The starting design is a 119-residue nanobody that sits against Immunity protein 35 of a polymorphic toxin system from Chitinophaga, gripping it mainly through CDR2 and CDR3. Every structure and binding outcome described here is a computational prediction, not a measurement.

The target sequence, possibly one domain of the protein: MSMITLDDAINIAREYLHSVRVTPPLELELLLDDVIEFEYGWVFFYQSKEYLKTGDILDALGGNAPIIVNKFDGSLHITGTAHPVEKYISDYVKDLKK

The starting nanobody: QVQLVESGGGLVQAGGSLRLSCGASGTLFSSAILGWYRQASGKQRELVASILSSGLTYYADSVKGRFTISRDNAKNTVYLQMNSLKPEDTAVYYCKALLVDRWPPSSYWGQGTQVTVSS

Predicted complex (target, then binder):
Amino acid sequence: MSMITLDDAINIAREYLHSVRVTPPLELELLLDDVIEFEYGWVFFYQSKEYLKTGDILDALGGNAPIIVNKFDGSLHITGTAHPVEKYISDYVKDLKK
Amino acid sequence: QVQLVESGGGLVQAGGSLRLSCGASGTLFSSAILGWYRQASGKQRELVASILSSGLTYYADSVKGRFTISRDNAKNTVYLQMNSLKPEDTAVYYCKALLVDRWPPSSYWGQGTQVTVSS
Repeated sequence: MSMITLDDAINIAREYLHSVRVTPPLELELLLDDVIEFEYGWVFFYQSKEYLKTGDILDALGGNAPIIVNKFDGSLHITGTAHPVEKYISDYVKDLKK
Repeated sequence: QVQLVESGGGLVQAGGSLRLSCGASGTLFSSAILGWYRQASGKQRELVASILSSGLTYYADSVKGRFTISRDNAKNTVYLQMNSLKPEDTAVYYCKALLVDRWPPSSYWGQGTQVTVSS
């Protein structure tokens, strides 16, 4: 089984971000310094480009759950914001074993 | 504001061992995801090993079985034990702390420590 590269995963995550429709419309950016790599893939965080520039909370995207990209099949999984990201990683790994 | 300082790098013969340490200022280390990255000359920085706050670890395939990451939260320190070193392990090694108890998360990097493995 061939694994995808980090660059492939970034492209998959960017395509997802382009499909996200928010109101008002915001340009979204992956936080590439904040990537978590684990055994089965990568977790990507993201935020509005304007917030990253200004730091103004009024420019911040809310409810932007981190996303997982699987390194073996390129599948994308949306996590949540209600728990620490490590819980979502742990749950994802448990679900893969089913 | 977190500062990370790596130590333990140096020159070593192939087959040898080194132990890298990364100490942090501040008290948030216990909730952080910690990692070691490396960058060889002319290459992209790559993850070597990471350790979650739960203690769960992940390793790059190229280092599995040879490197061990560990953390000592009481000392605000993360370690990388590197055994059976190969010339391909030659790189600048960087410590990273990712604080995920906030949104957006905050990443902090050390200045790096050179590891050189001679054949």

Residues are numbered sequentially along each chain, without an antibody scheme. The binder's CDR2 reaches the target's helical Glu86 and the stretch from Glu37 to Glu39, while Ile33 of CDR1 lies against the target's Ile36 and Glu86. CDR3 spreads from the target's acidic Asp33 and Asp34 across Phe45 to Asn64. Each candidate is compared with the template, the best design so far.

The first candidate makes two CDR3 swaps, V100T and W103N, and predicted affinity is much higher. Trp103 lay against the target's Phe45 and Asn64, hydrogen bonding to the latter. The smaller Asn103 keeps that bond and adds others to the target's Gln47 and Leu61 backbone, suggesting that this polar patch suits a compact amide. Thr100 still meets the target's Val85 and now also Phe45. Both swaps enter the template.

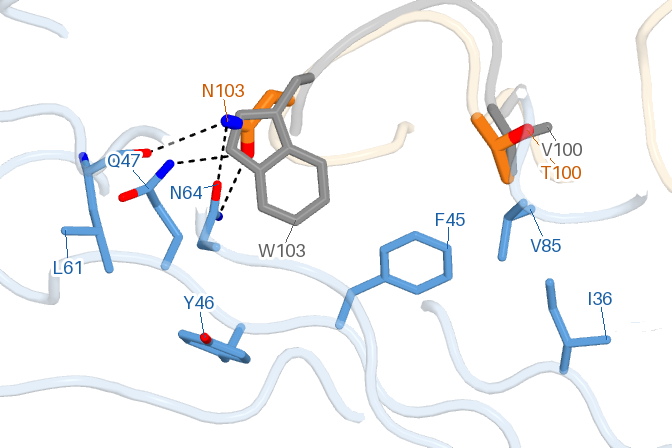
W103N and V100T near the target's Phe45, Gln47, Leu61, Asn64 and Val85, with old side chains gray, new ones orange and target residues blue. Only one of the repeated predictions is pictured each time, with dashes for its possible hydrogen bonds; some don't hold up in repeat predictions, and the text doesn't count them.

With Y58N in CDR2 and P105Y in CDR3, the modelled interaction gets far weaker. The template's Tyr58 spans the target's Glu37 to Glu39 and hydrogen bonds to Glu37 and Lys71; the shorter asparagine reaches only Glu37. Tyr105 keeps proline's contact with the target's Phe45 but trades Asp34 for Pro66. The binder shifts, and new salt bridges to the target's Asp33 and Asp34 apparently cannot offset hydrogen bonds lost elsewhere.

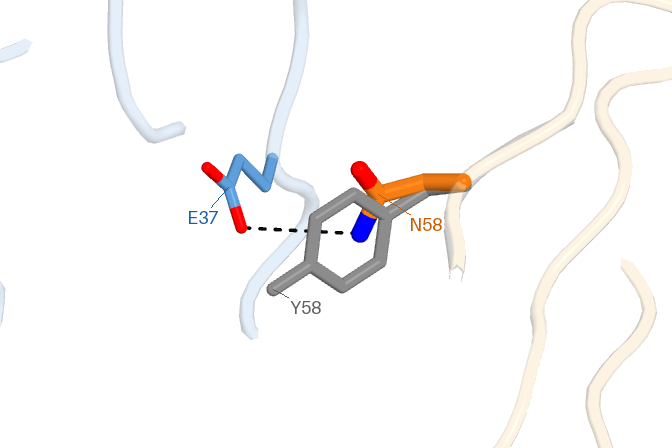
Y58N beside the target's Glu37, with the old binder laid onto the new pose.

The CDR2 pair S54D and Y58W is predicted to impair binding. Asp54 only grazes the target's Glu86, losing the backbone hydrogen bond Ser54 made. Trp58 still covers the target's Glu37 and Phe38 but, lacking tyrosine's hydroxyl, forms neither of its hydrogen bonds.

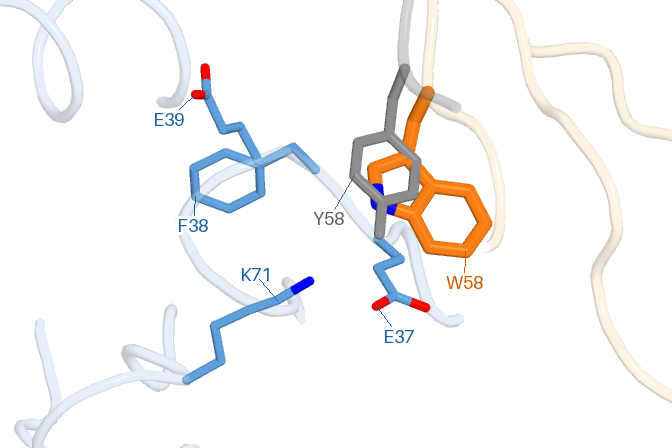
Y58W with the target's Glu37, Phe38, Glu39 and Lys71.

Combining S50G in CDR2 with T100I is predicted to weaken binding sharply, leaving no reliable placement for the binder. Ser50 hardly reached the target's Glu37, but glycine may loosen the binder's own structure. Isoleucine may crowd the spot where Thr100 meets the target's Phe45 and Val85.

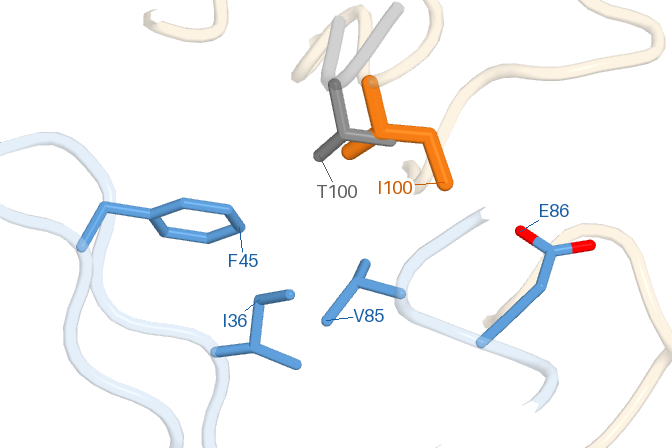
T100I among the target's Ile36, Phe45, Val85 and Glu86.

For L52K in CDR2 and L98F in CDR3, predicted affinity is far lower, and the complex is uncertain. The binder's Leu52 rested against the target's Glu86, and Leu98 against its Asp34 and Ile36. Lysine could in principle pair with the glutamate, but any benefit may be outweighed by lost packing or phenylalanine's bulk.

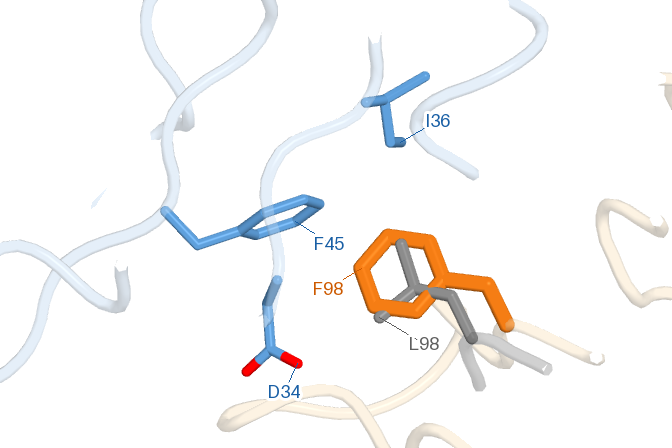
L98F near the target's Asp34, Ile36 and Phe45.

Next come S53G and K96M, and the modelled interaction gets much weaker, with no dependable binding mode. Both remove side chains that donate hydrogen bonds: Ser53 in CDR2 to the target's Glu86, and Lys96 in CDR3 to its Asp33 backbone. Methionine also gives up a positive charge beside an acidic loop.

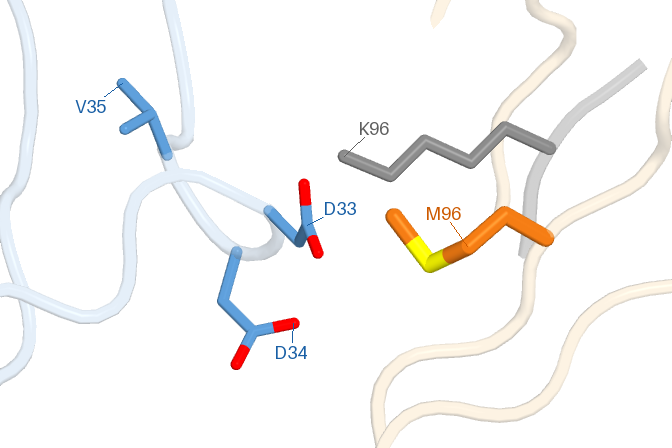
K96M beside the target's Asp33, Asp34 and Val35.

S53N together with S107R in CDR3 is predicted to impair binding severely. Arg107 keeps serine's bond to the target's Asp33 backbone and forms a salt bridge with Asp34. But Asn53 loses its hydrogen bonds to the target's Glu86, as does neighbouring Ser54, and Asn103 lets go of the target's Gln47. These losses seem to outweigh the gains, which include a bond from Thr100 to that same glutamate.

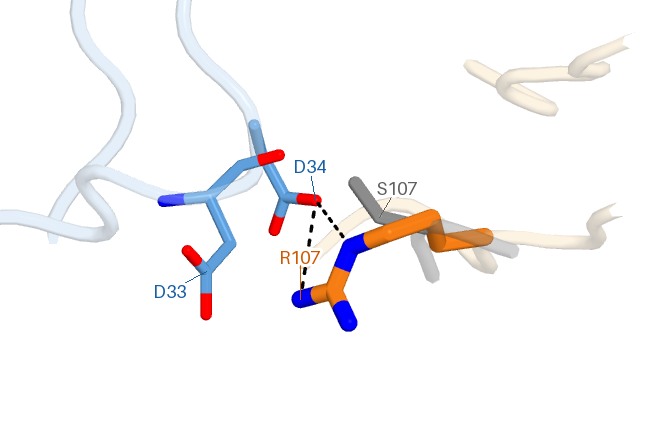
S107R next to the target's Asp33 and Asp34.

Swapping L98I and N103Y lowers predicted affinity. Isoleucine, branched closer to the backbone, only brushes the target's Val35 and Ile36 where leucine made firm contact. Tyr103 behaves much like the original tryptophan, engaging the target's Phe45 and Asn64 but missing Gln47 and Leu61. The binder's Thr100 and Pro104 also come away from the target's Phe45 and Tyr51, respectively.

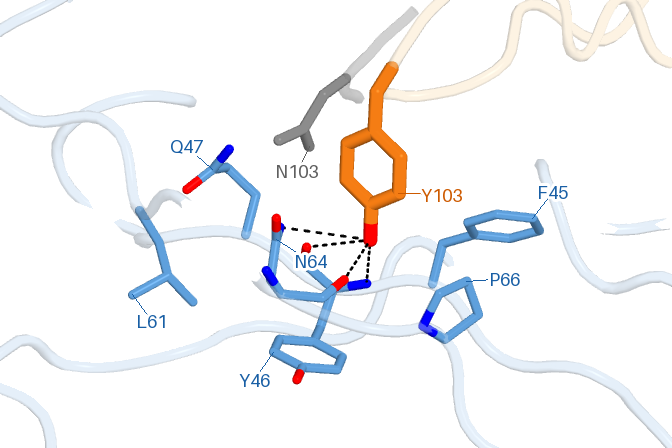
N103Y among the target's Phe45, Gln47, Leu61, Asn64 and Pro66.

With N103F and S107D, the modelled interaction weakens greatly and the binder finds no convincing position. Phenylalanine's ring cannot replace the hydrogen bonds of Asn103. Asp107 brings a negative charge to where serine bonded with the target's Asp33 and Asp34, which probably causes repulsion.

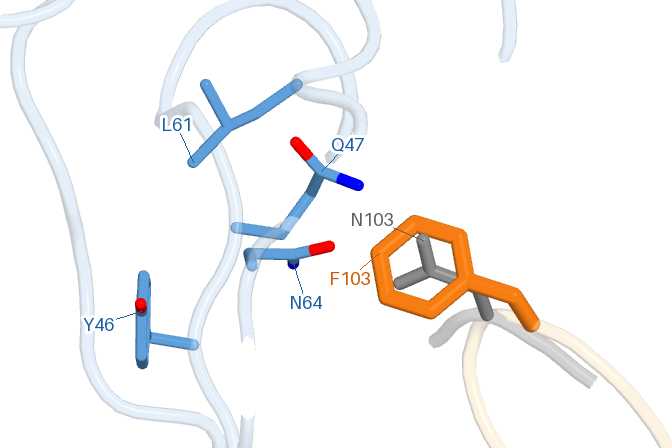
N103F near the target's Gln47, Leu61 and Asn64.

I33K and T100D are predicted to weaken binding drastically, and no trustworthy complex emerges. Both put charges at largely hydrophobic contacts, the binder's Ile33 against the target's Ile36 and Thr100 against its Phe45 and Val85. Burying those charges would likely be costly.

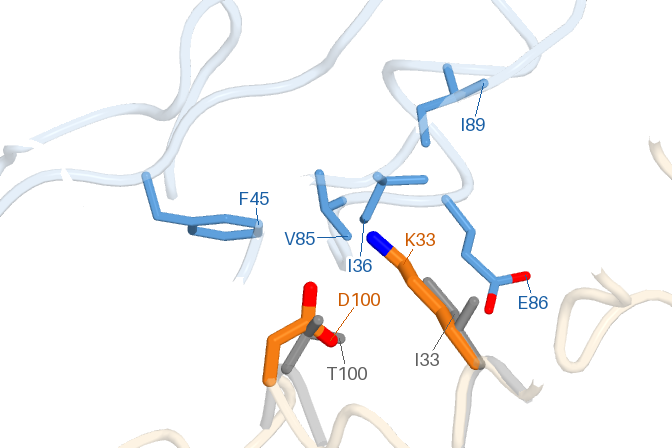
T100D and I33K laid onto the earlier design's pose, near the target's Ile36, Phe45, Val85 and Glu86.

A candidate carrying P105H and S107Y has much lower predicted affinity and no well-defined pose. Pro105 fitted against the target's Asp34 and Phe45 and presumably stiffened CDR3. Histidine removes that constraint, while tyrosine puts a large ring where a small hydroxyl reached the target's aspartates.

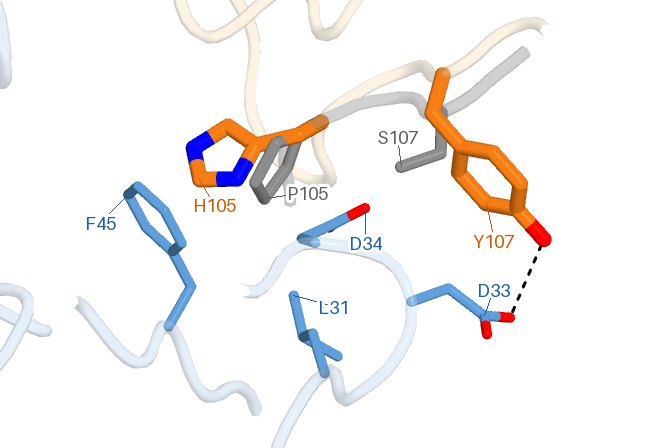
P105H and S107Y by the target's Leu31, Asp33, Asp34 and Phe45.

L98R plus P104D is predicted to impair binding heavily, leaving the binder's position unresolved. Arginine might seem to suit the target's Asp34, but Leu98 also covered its hydrophobic Ile36. Aspartate, meanwhile, replaces the proline ring that lay against the target's Tyr51.

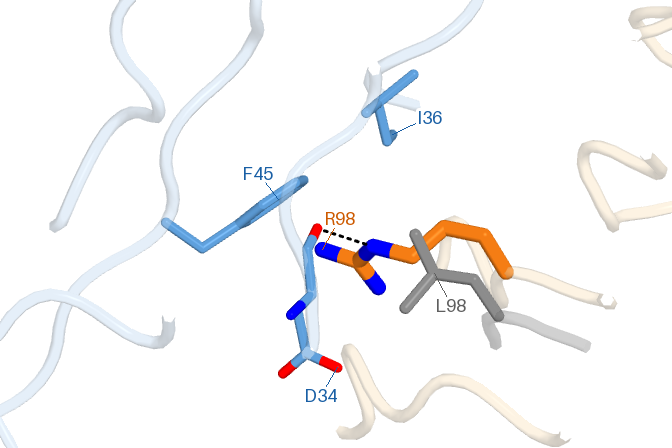
L98R with the target's Asp34, Ile36 and Phe45.

S54D returns alongside L56M in CDR2, and the modelled interaction gets stronger. Leu56 had no stable contact, whereas the longer, flexible methionine reaches Ile89 on the target's helix. Asp54 leans against the target's Glu86 without serine's backbone bond, and Pro104 picks up the target's Leu52. Since S54D also appeared in a weaker candidate, methionine is the likelier contributor, though untested alone. Both swaps carry forward.

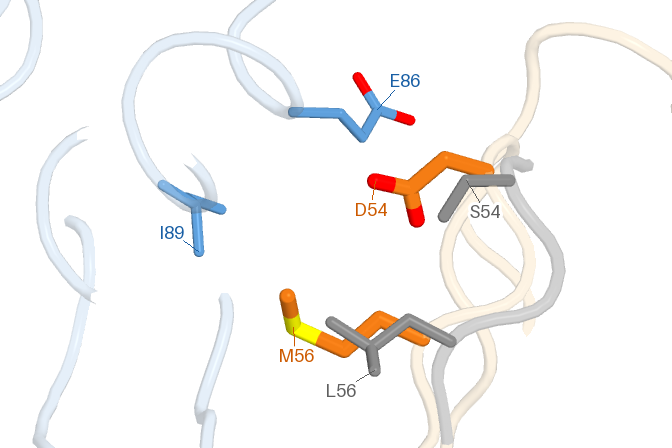
S54D and L56M beside the target's Glu86 and Ile89.

On this template, K96Y and N103I make predicted affinity far lower, and the complex cannot be placed reliably. Tyrosine removes the charged group that bonded to the target's Asp33 backbone. Isoleucine's side chain has nothing to offer the polar partners of Asn103.

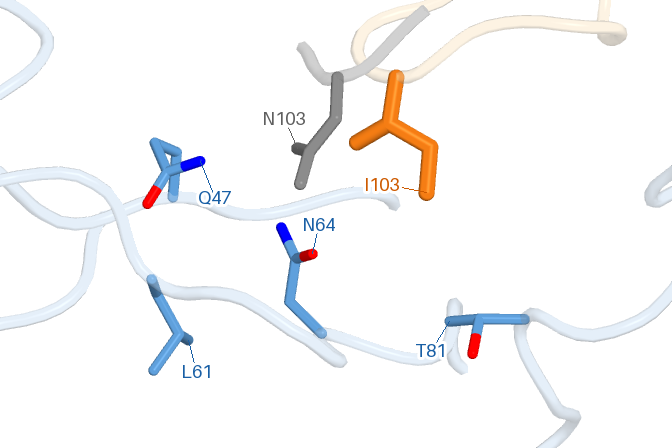
N103I near the target's Gln47, Leu61, Asn64 and Thr81.

Pairing M56L with N103P is predicted to weaken binding greatly, again without a credible pose. The first swap takes away the methionine that reached the target's Ile89. The second removes the hydrogen-bonding amide at position 103 and may bend CDR3.

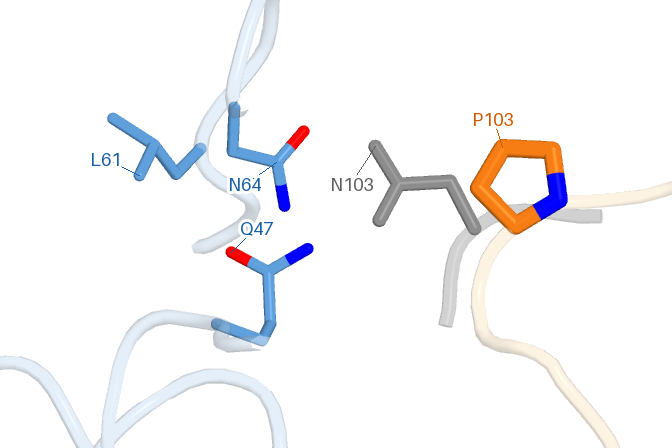
N103P facing the target's Gln47, Leu61 and Asn64.

The CDR3 swaps D101R and S107N are predicted to improve binding. Asp101 had no lasting contact, while Arg101 reaches the target's Pro84, and its positive charge may suit this acidic surface. Asn107 keeps the hydrogen bond to the target's Asp34 but drops the one to Asp33. Elsewhere, the binder's Leu52 gains the target's Ile89, Ser53 loses its backbone bond to the target's Glu86, and Pro104 leaves the target's Leu52. Both swaps join the template.

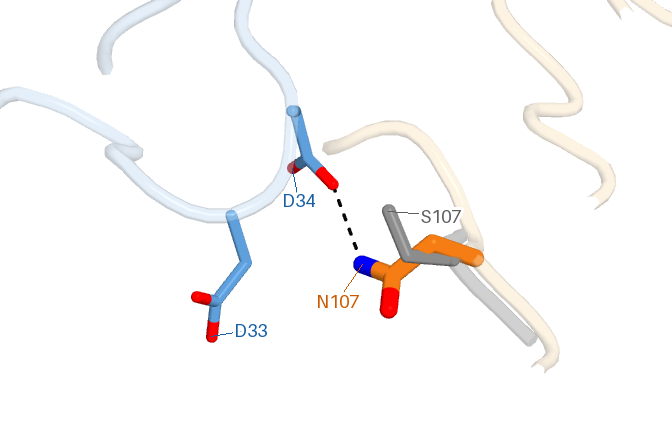
S107N beside the target's Asp33 and Asp34.

With L98R and N103R, the modelled interaction becomes far weaker and no clear arrangement forms. Long, charged side chains replace the leucine against the target's Ile36 and the compact asparagine by its Gln47 and Asn64. Positive charge evidently does not help everywhere.

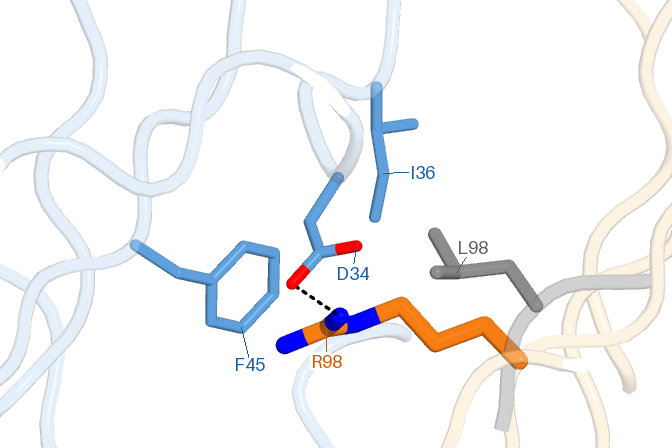
L98R near the target's Asp34, Ile36 and Phe45.

S53T and T100S, which add one methyl group and remove another, leave predicted affinity much lower. Thr53 touches the target's Glu86 but no longer hydrogen bonds to it. Ser100 keeps the target's Phe45 and loses Val85. Even small changes in shape appear to matter at one or both sites.

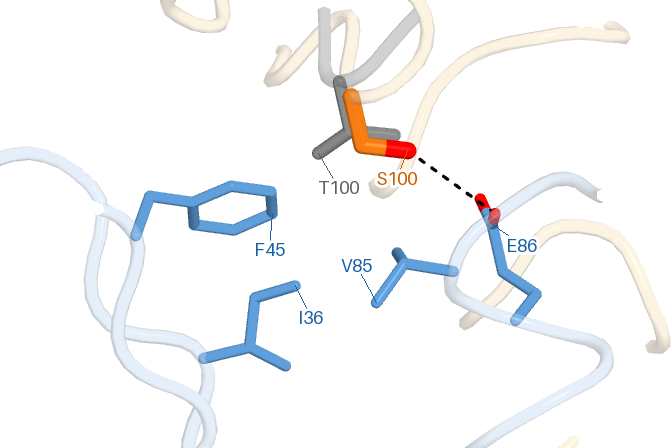
T100S among the target's Ile36, Phe45, Val85 and Glu86.

M56L with L98I is predicted to impair binding. Leu56 meets the target's Val93 instead of Ile89, and Ile98 keeps the target's Ile36 but loses Asp34. The binder shifts, gaining CDR2 hydrogen bonds to the target's Glu86 and Ser90, while CDR3 gives up its bonds to the target's Asp33 and Gln47 and the contact between Thr100 and the target's Phe45.

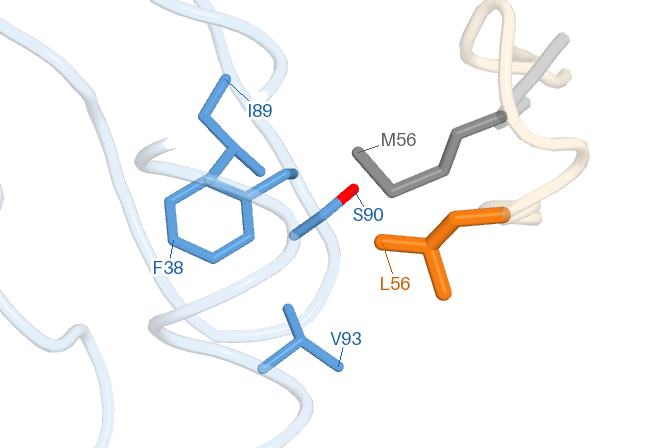
M56L near the target's Phe38, Ile89, Ser90 and Val93.

The best design overall carries S54D, L56M, V100T, D101R, W103N and S107N. Its interface is modelled with confidence, and its predicted affinity is far higher than that of the start.

Its sequence: QVQLVESGGGLVQAGGSLRLSCGASGTLFSSAILGWYRQASGKQRELVASILSDGMTYYADSVKGRFTISRDNAKNTVYLQMNSLKPEDTAVYYCKALLTRRNPPSNYWGQGTQVTVSS

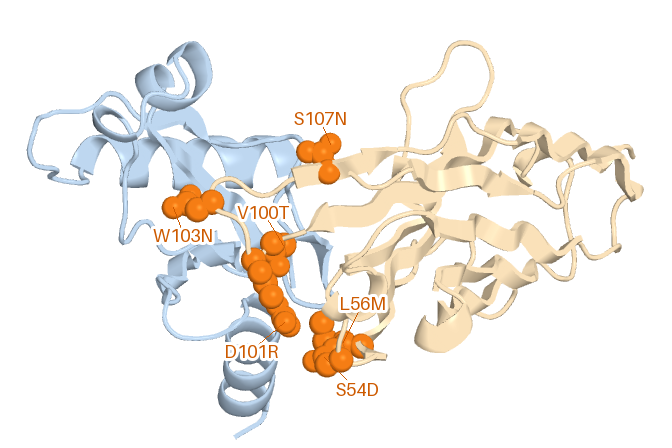
The final complex, with the target pale blue, the binder pale orange and side chains that differ from the start as orange spheres.

Because the swaps came in pairs, what this target wants at any single position remains an inference. In CDR3, the predictions favor a compact amide at 103 for the target's Gln47, Leu61 and Asn64, and threonine at 100 against its Phe45 and Val85. They favor leucine at 98 over the target's Ile36, prolines at 104 and 105, and arginine at 101 by the target's Pro84. The target's acidic loop seems best served by Lys96 and a small, neutral hydrogen-bond donor at 107.

Around the target's Glu86 and Ile89, the predictions favor the binder's hydrophobic Ile33, Leu52 and Met56, with Ser53 supplying a hydrogen bond. Tyr58 provides both a ring and a hydroxyl for the target's strand at Glu37. The changes to avoid appear to be charges at the packed positions 33, 98 and 100, large or nonpolar side chains at 103, negative charge facing the target's aspartates, and salt bridges gained at the cost of existing hydrogen bonds.